How does a binder grip a surface that is both oily and charged? This site, on a bacterial tRNA uridine(34) hydroxylase N-terminal domain-containing protein, mixes hydrophobic side chains with many acidic ones across helices and loops, and covering the former risks cutting the latter off from water. The binder is a nanobody, numbered sequentially along its chain. All structures and binding effects here are computed predictions, not measurements.

Target sequence: MEKQYRVLLYYQYVPIEDPETFTAEHLAFCKELGLLGRILVSAEGLNGTVSGTIEQTDKYMQALKEDPRFASMPIKIDEADGHAFKKCTSVIGMN

Starting nanobody: QVQLQESGGGLVQAGGSLRLSCAASGSTFNIPLMGWYRQAPGKEREFVAGISRIGRTNYADSVKGRFTISRDNAKNTVYLQMNSLKPEDTAVYYCAVSTGFRGSIRNMRESDMSYWGQGTQVTVSS

In silico complex, binder last:
């Protein structure tokens, strides 16, 4: 079975009560899934670009949908030949 | 869907110990917060302890130093070790979890919890 990759691009203006903790938990989850990319977190929202396999990106999008803050967030999806990023980037948070 | 099954409740004398367990089963792959709440007769349900996926914890002031929360991410199971139990700890203890990226370990509101267990009775006799 041939694996394909996706690049996800998304942002949402929404209050994030504890951005430091959100960033740490979110990064750990993304690394566990095998996603690479860059995710910016602040008290005012989320802005991310990540890449992964079809399976990895499906799981990530499902986790986002389970959070009311992000359930309606539009996600731009592009297909890719492999990861668009060379490493798992630390999530930058805090305003 | 997630189902939660608590165990480990019972009757114990003051000063004693109990260990509660709660196993999460079903279709879930991200449980950012797991925790315990309790409700004594005639009182509102209150937060007891919580633990994040990366092991950060939060405790109600009334249980700090006596209760320890832990979790096993591979088994999706949360534990509450309750030591030095007092009669005022008597309550039904509920396991609760969030899903997705819901909630904050620093302020675990009931409205952020996605699924709740049926509860297990803990009774501490004097």
């Amino acid at each position: 079975m041939e694996k394909q990759y996706r690049v996800l691009l998304y942002y949402q203006y929404v209050p994030i009560e504890d951005p430091e903790t959100f960033t740490a938990e979110h990064l750990a989850f993304c690394k566990e899934l095998g996603l690479l990319g860059r995710i910016l977190v602040s008290a005012e929202g989320l802005n991310g670009t990540v890449s992964g396999t079809i399976e990895q990106t499906d799981k990530y999008m499902q986790a986002l949908k389970e959070d009311p803050r992000f359930a309606s967030m539009p996600i731009k999806i592009d297909e890719a030949d492999g990861h668009a990023f060379k490493k798992c980037t630390s999530v930058i948070g805090m305003n | 869907q997630v189902q939660l099954q608590e165990s480990g409740g019972g009757l114990v004398q003051a000063g004693g110990s109990l260990r509660l367990s709660c196993a999460a089963s079903g279709s879930t792959f991200n449980i950012p917060l797991m925790g315990w709440y309790r409700q004594a007769p005639g009182k509102e349900r209150e937060f007891v302890a919580g633990i994040s996926r990366i092991g950060r914890t939060n405790y109600a002031d009334s249980v700090k130093g006596r209760f320890t929360i832990s979790r096993d991410n591979a088994k999706n199971t949360v534990y509450l070790q309750m030591n030095s139990l007092k009669p005022e700890d008597t309550a039904v203890y509920y396991c609760a979890v969030s899903t997705g990226f819901r909630g904050s370990i620093r302020n675990m509101r009931e409205s952020d919890m996605s699924y709740w267990g049926q509860g297990t009775q803990v009774t501490v006799s004097s």

In the first trial, would tyrosine in place of Arg102 and glutamine in place of Arg109 outcompete the starting design?

Prediction: No, the variant would plausibly lose by a wide margin. In CDR3, Arg102 lies against target Asp67 and Pro68, while Arg109 forms a salt bridge with target Glu17. The variant has no reliable modelled placement. Removing two positive charges beside acids may explain this.

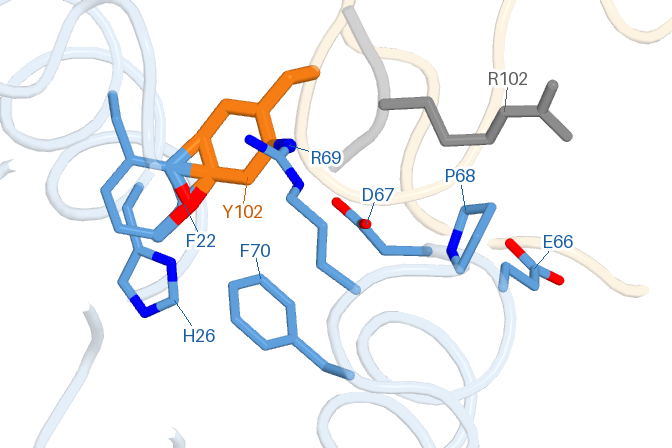
Tyrosine in place of Arg102 near target Asp67 and Pro68, with the old side chain gray, the new one orange and target residues blue. Each close-up shows one of several predicted models, with close polar atoms joined by dashes; the text goes by what most predictions agree on, which may be fewer bonds.

Is phenylalanine in place of Ile54 a help, a hindrance or neither?

Prediction: A hindrance. Ile54, in CDR2, rests against target Glu25. With the ring there, the binder's position becomes uncertain, so no new contacts explain the loss.

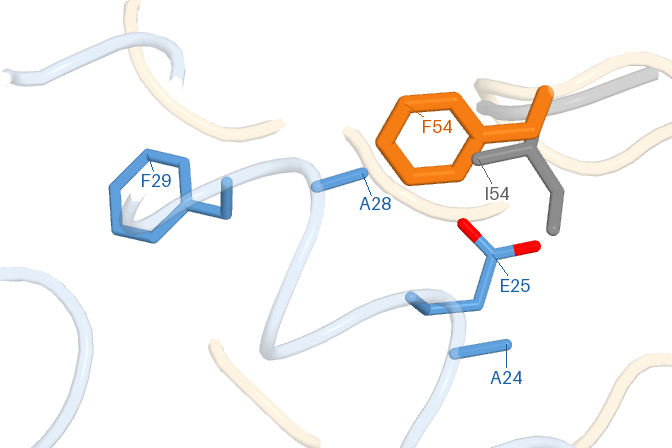
Phenylalanine in place of Ile54, overlaid on the earlier pose near target Glu25 and Ala28.

What does serine in place of Arg106 do to binding?

Prediction: Nothing notable; binding holds steady. This CDR3 position trades a salt bridge with target Asp18 for a hydrogen bond to it, so a small hydroxyl seems sufficient. The starting design stays.

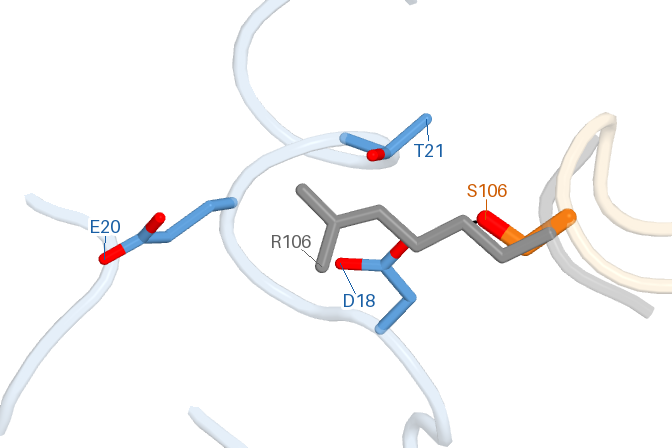
Serine in place of Arg106 near target Asp18 and Glu20.

Is a variant with aspartate in place of Asn30 and asparagine in place of Ile54 going to bind worse?

Prediction: Yes, far worse. Asn30, in CDR1, touches target Phe29, and Ile54 touches target Glu25. No credible complex emerges. Adding negative charge near an acidic surface and removing hydrophobic packing could each contribute.

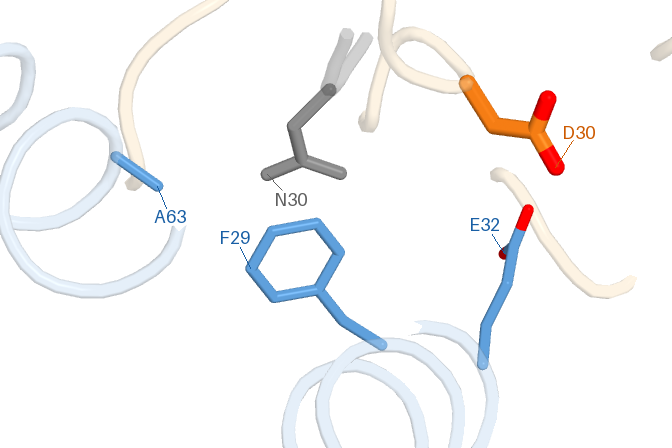
Aspartate in place of Asn30, overlaid on the earlier pose near target Phe29 and Glu32.

I need a binder at least as good as the best design so far. Does aspartate in place of Phe29, with lysine in place of Arg53, clear that bar?

Prediction: No, it falls short. The binder's Phe29, in CDR1, lies against the target's Phe29 and Lys59, and Arg53, in CDR2, pairs with target Glu32. The variant's placement is unresolved, and either substitution could be responsible.

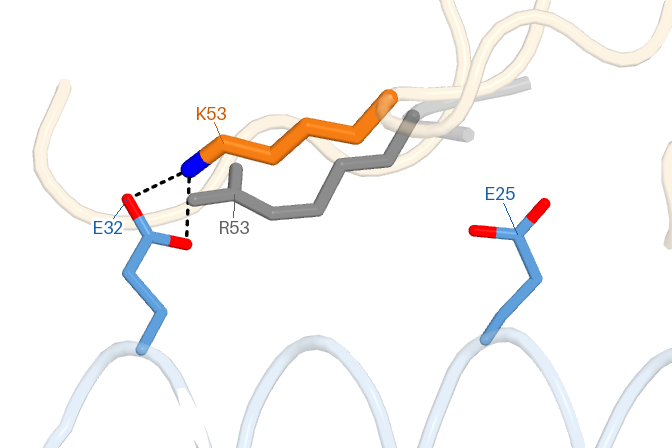
Lysine in place of Arg53 near target Glu25 and Glu32.

What is the net effect of serine in place of Arg53?

Prediction: A net loss in binding. Serine is short and neutral, so it cannot reproduce the salt bridge to target Glu32. That is a likely cause, although the new complex is too uncertain to inspect.

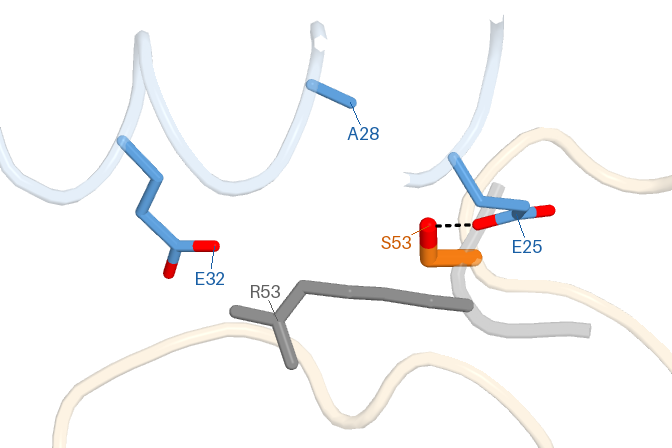
Serine in place of Arg53 near target Glu25, Ala28 and Glu32.

Would methionine in place of Phe29 and asparagine in place of Gly100 outcompete the best design so far?

Prediction: No, plausibly they would lose badly. Binder Phe29 touches target Phe29 and Lys59, and the backbone of Gly100, in CDR3, hydrogen-bonds to target Glu66. No dependable arrangement is found. The loop may need glycine's flexibility, but that substitution is not tested alone.

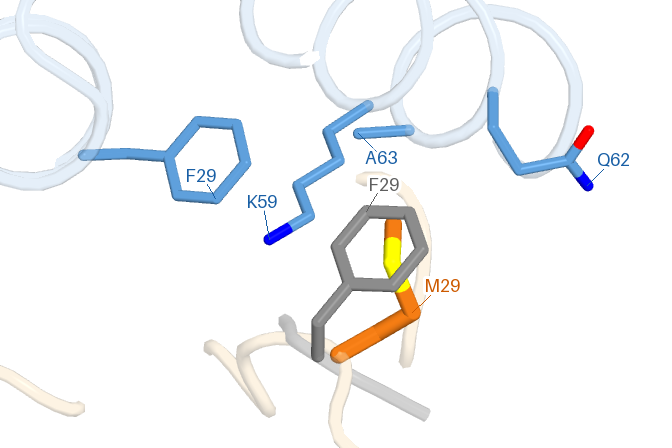
Methionine in place of Phe29, overlaid on the earlier pose near target Phe29 and Lys59.

What is your verdict on leucine in place of Phe29 with glutamine in place of Arg106: help, hindrance or neither?

Prediction: Neither, really. Leucine meets target Gln62 and Glu66, whereas the ring meets target Phe29 and Lys59. Glutamine only grazes target Asp18, giving up the salt bridge. Both positions appear somewhat tolerant, but neither substitution is kept.

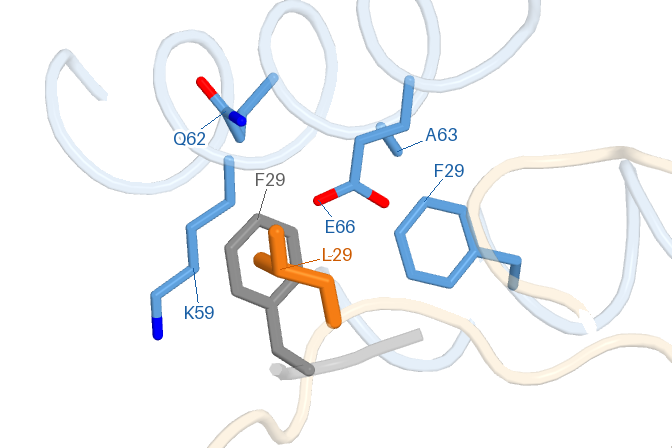
Leucine in place of Phe29 near target Phe29, Lys59, Gln62 and Glu66.

What do lysine in place of Arg56 and arginine in place of Phe101 do to binding?

Prediction: They weaken it greatly. Arg56, in CDR2, hydrogen-bonds to target Thr21. Phe101, in CDR3, nestles among target Phe22, His26, Phe29, Tyr60, Ala63 and Leu64. The variant finds no convincing fit. A charge in that largely hydrophobic pocket is the likelier problem, though the pair prevents certainty.

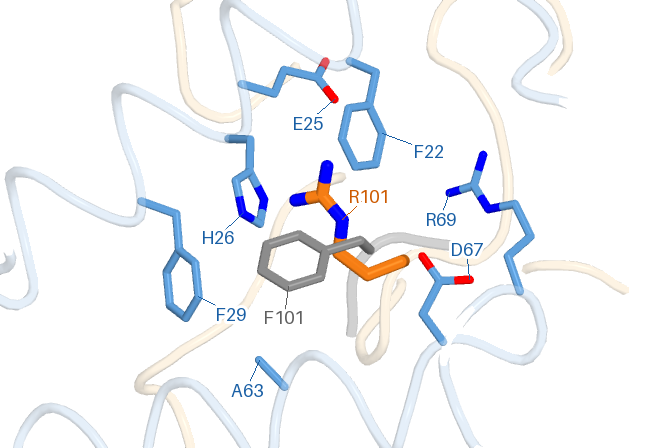
Arginine in place of Phe101 near target Phe22, His26, Phe29 and Ala63.

Is the variant with leucine in place of Asn30 going to bind worse?

Prediction: No, far better. Where asparagine touches target Phe29, leucine settles against target Gln62, Ala63 and Glu66. It probably covers alanine's methyl group and the carbon stems of the neighbouring side chains better than a polar amide can. This becomes the best design so far.

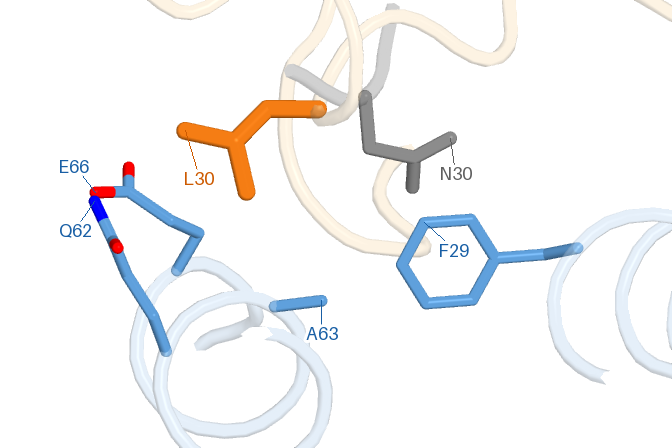
Leucine in place of Asn30 near target Phe29, Gln62, Ala63 and Glu66.

Does isoleucine in place of Ser104, with leucine in place of Arg109, at least match the best design so far?

Prediction: No, it falls far short. In CDR3, Ser104 can hydrogen-bond to target Asp18, and Arg109 pairs with target Glu17. Neither replacement can make such bonds, and the model yields no trustworthy complex. Their separate costs are unknown.

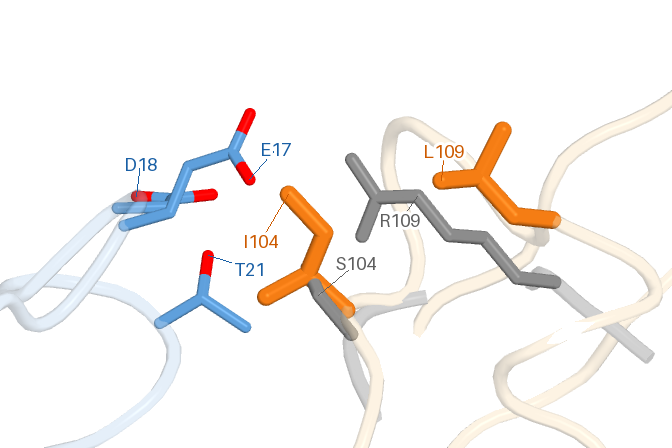
Isoleucine in place of Ser104 and leucine in place of Arg109 near target Glu17, Asp18 and Thr21.

With Leu30 present, what is the net effect of phenylalanine in place of Ile54?

Prediction: A large net loss. Ile54 now rests on target Ala24 and Glu25, with a backbone hydrogen bond to the latter. The variant cannot be placed reliably; perhaps this particular arrangement leaves too little room for a ring.

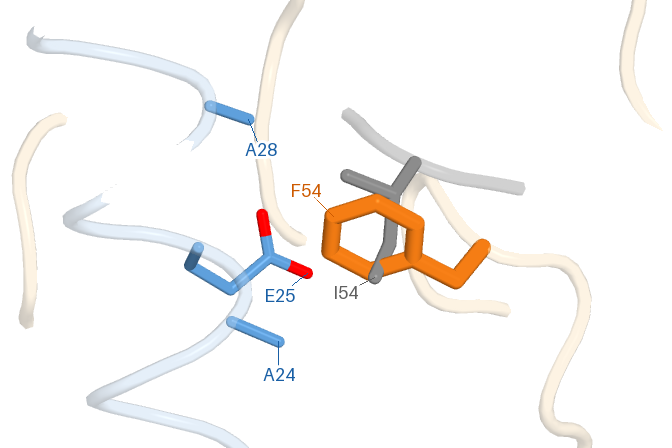
Phenylalanine in place of Ile54 near target Ala24, Glu25 and Ala28.

Would tyrosine in place of Arg102 and proline in place of Arg106 outcompete the best design so far?

Prediction: No, plausibly they would trail far behind. Arg102 lies along target Glu66, Asp67 and Pro68, while Arg106 forms salt bridges with target Asp18 and Glu20. The resulting complex is uncertain. Since Arg106 is replaceable in earlier trials, suspicion falls on tyrosine or on proline's backbone constraint.

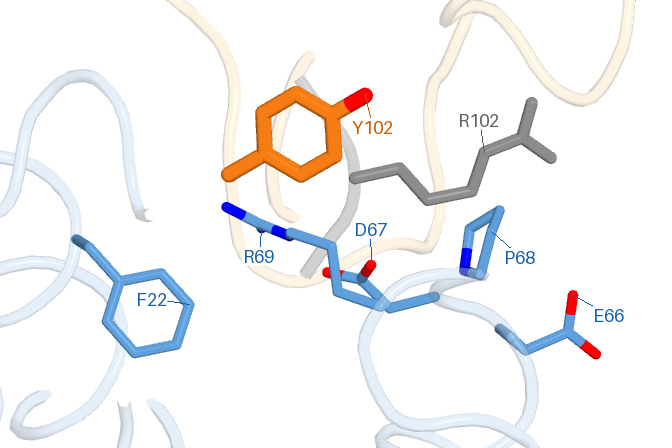
Tyrosine in place of Arg102, overlaid on the earlier pose near target Glu66, Asp67 and Pro68.

Are tyrosine in place of Ile54 and valine in place of Arg56 a help, a hindrance or neither?

Prediction: A major hindrance. Ile54 contacts target Ala24 and Glu25, and valine cannot supply Arg56's hydrogen bond to target Thr21. With no settled placement to examine, added bulk and lost polar contact both remain possible causes.

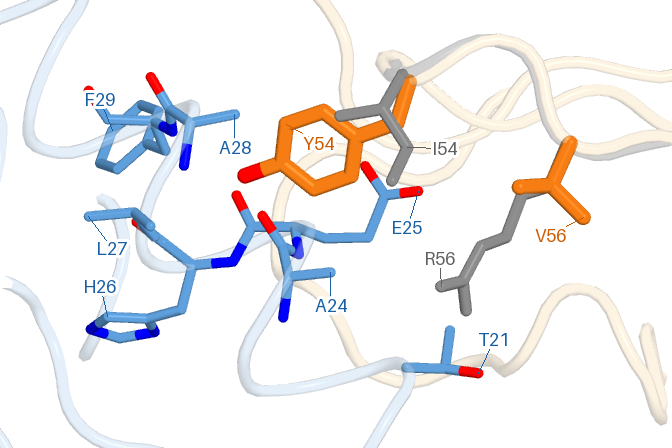
Tyrosine in place of Ile54 and valine in place of Arg56, overlaid on the earlier pose near target Thr21, Ala24 and Glu25.

What does lysine in place of Arg53 do to binding on its own?

Prediction: It weakens binding. The salt bridge to target Glu32 survives, but a backbone hydrogen bond to target Glu25 disappears. Binder Ile54 shifts from target Ala24 to Ala28, and binder Arg56 releases target Thr21. Charge alone seems insufficient; arginine's reach and shape may help position CDR2.

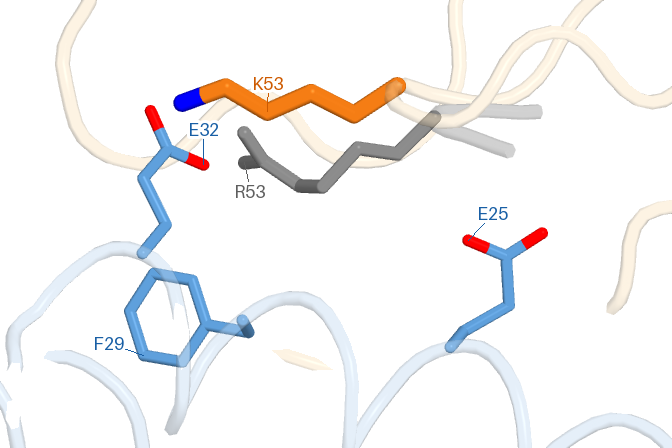
Lysine in place of Arg53 near target Glu25, Phe29 and Glu32.

Is a variant with valine in place of Pro32 and serine in place of Arg106 going to bind worse?

Prediction: No, better. Pro32, in CDR1, has no consistent target contact, whereas valine reaches target Glu25. Serine exchanges salt bridges with target Asp18 and Glu20 for a hydrogen bond to Asp18, and binder Arg53 gains packing against target Glu32. Serine's earlier neutrality points toward valine, but valine is never tested alone. Both substitutions carry forward.

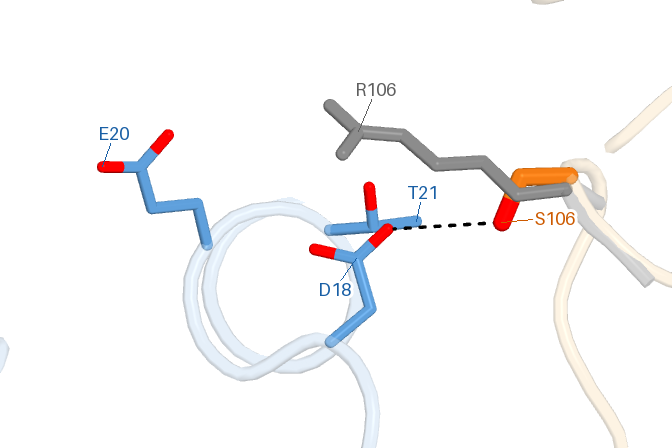
Serine in place of Arg106 near target Asp18, Glu20 and Thr21.

Does isoleucine in place of Leu30 give a binder at least as good as the best design so far?

Prediction: No, it falls short. Isoleucine touches target Phe29 and abandons Gln62, Ala63 and Glu66, while binder Phe101 loses contact with target Phe22. The two side chains are equally large, so branching nearer the backbone probably spoils the fit.

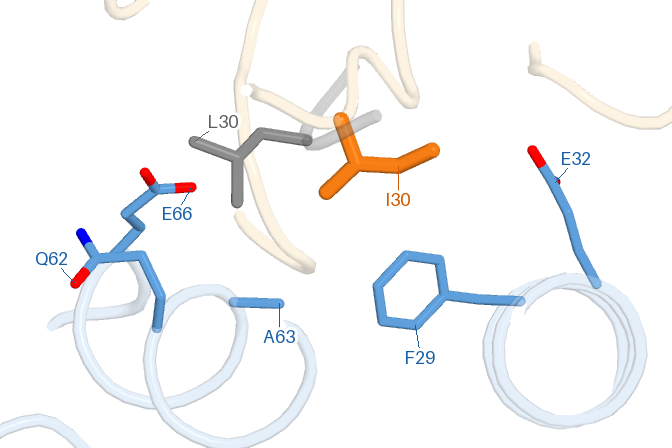
Isoleucine in place of Leu30 near target Phe29, Gln62, Ala63 and Glu66.

What is the net effect of phenylalanine in place of Ile54 together with isoleucine in place of Ser104?

Prediction: A net gain in binding. The ring gives up target Ala24 and the backbone bond to Glu25, but spreads across Glu25, Ala28, Phe29 and Glu32. Where serine only brushes target Asp18 and Thr21, isoleucine lies against both, plus Glu17 and Phe22. Binder Arg56 switches from target Thr21 to a salt bridge with Glu25, Val32 reaches target Phe29, and Phe101 loses target Phe22 and Arg69.

Both substitutions carry forward, although each appears in earlier losing variants. Val32 and Ser106 are now present and Arg109 is intact, so the gain seems to depend on context and cannot be assigned to either alone.

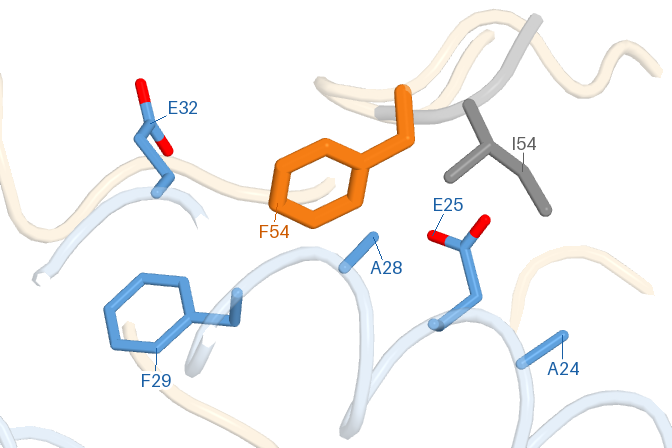
Phenylalanine in place of Ile54 near target Glu25, Ala28, Phe29 and Glu32.

Would glutamine in place of Ser52 and glutamate in place of Ile105 outcompete the best design so far?

Prediction: No, plausibly they would lose heavily. In CDR2, glutamine touches target Glu25 without serine's hydrogen bond. In CDR3, Ile105 hardly meets target Thr21, whereas glutamate lies against Glu17, Asp18 and Thr21 and pairs with target Arg69. Binder Phe101 also loses a backbone bond to target Ala63. Lost hydrogen bonds and repulsion between acids may outweigh the new salt bridge.

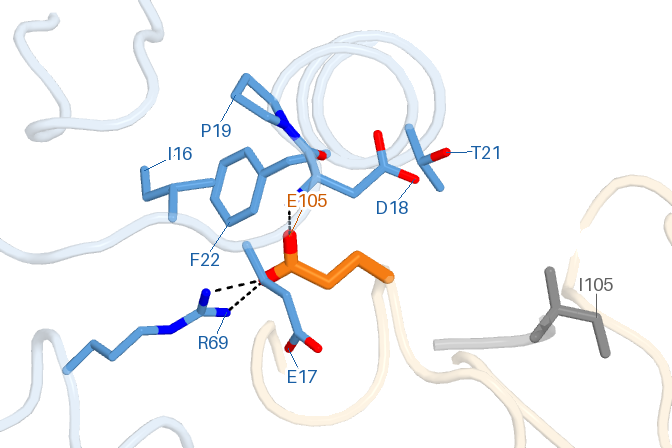
Glutamate in place of Ile105 near target Glu17, Asp18 and Arg69, with the old binder overlaid on the new pose.

The best design overall carries Leu30, Val32, Phe54, Ile104 and Ser106. It has a confidently modelled interface and is predicted to bind far better than the starting nanobody.

Final sequence: QVQLQESGGGLVQAGGSLRLSCAASGSTFLIVLMGWYRQAPGKEREFVAGISRFGRTNYADSVKGRFTISRDNAKNTVYLQMNSLKPEDTAVYYCAVSTGFRGIISNMRESDMSYWGQGTQVTVSS

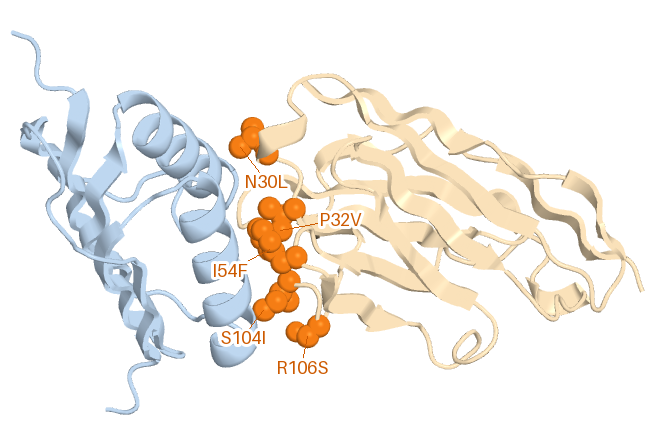
The final complex, with the target pale blue, the binder pale orange and side chains that differ from the start as orange spheres.

What does this target want from a binder? The predictions favor well-fitted hydrophobic side chains surrounded by partners for its acids. Binder Phe101 fills the central pocket, and Leu30, the only substitution that helps alone, covers target Gln62, Ala63 and Glu66. Val32 and Phe54 meet target Phe29, and Ile104 reaches target Phe22, though their support comes only from combinations. Around them, the predictions favor keeping Arg53 for target Glu32, Ser52 and Arg56 for target Glu25, and Arg109 for target Glu17. Serine suffices at binder position 106.

They argue against isoleucine at binder position 30, lysine or serine at 53, and a ring at 54 without its accompanying substitutions. Less directly, they discourage putting charge in the central pocket, replacing Gly100 or Arg102, and bringing more acidic side chains to this already acidic surface.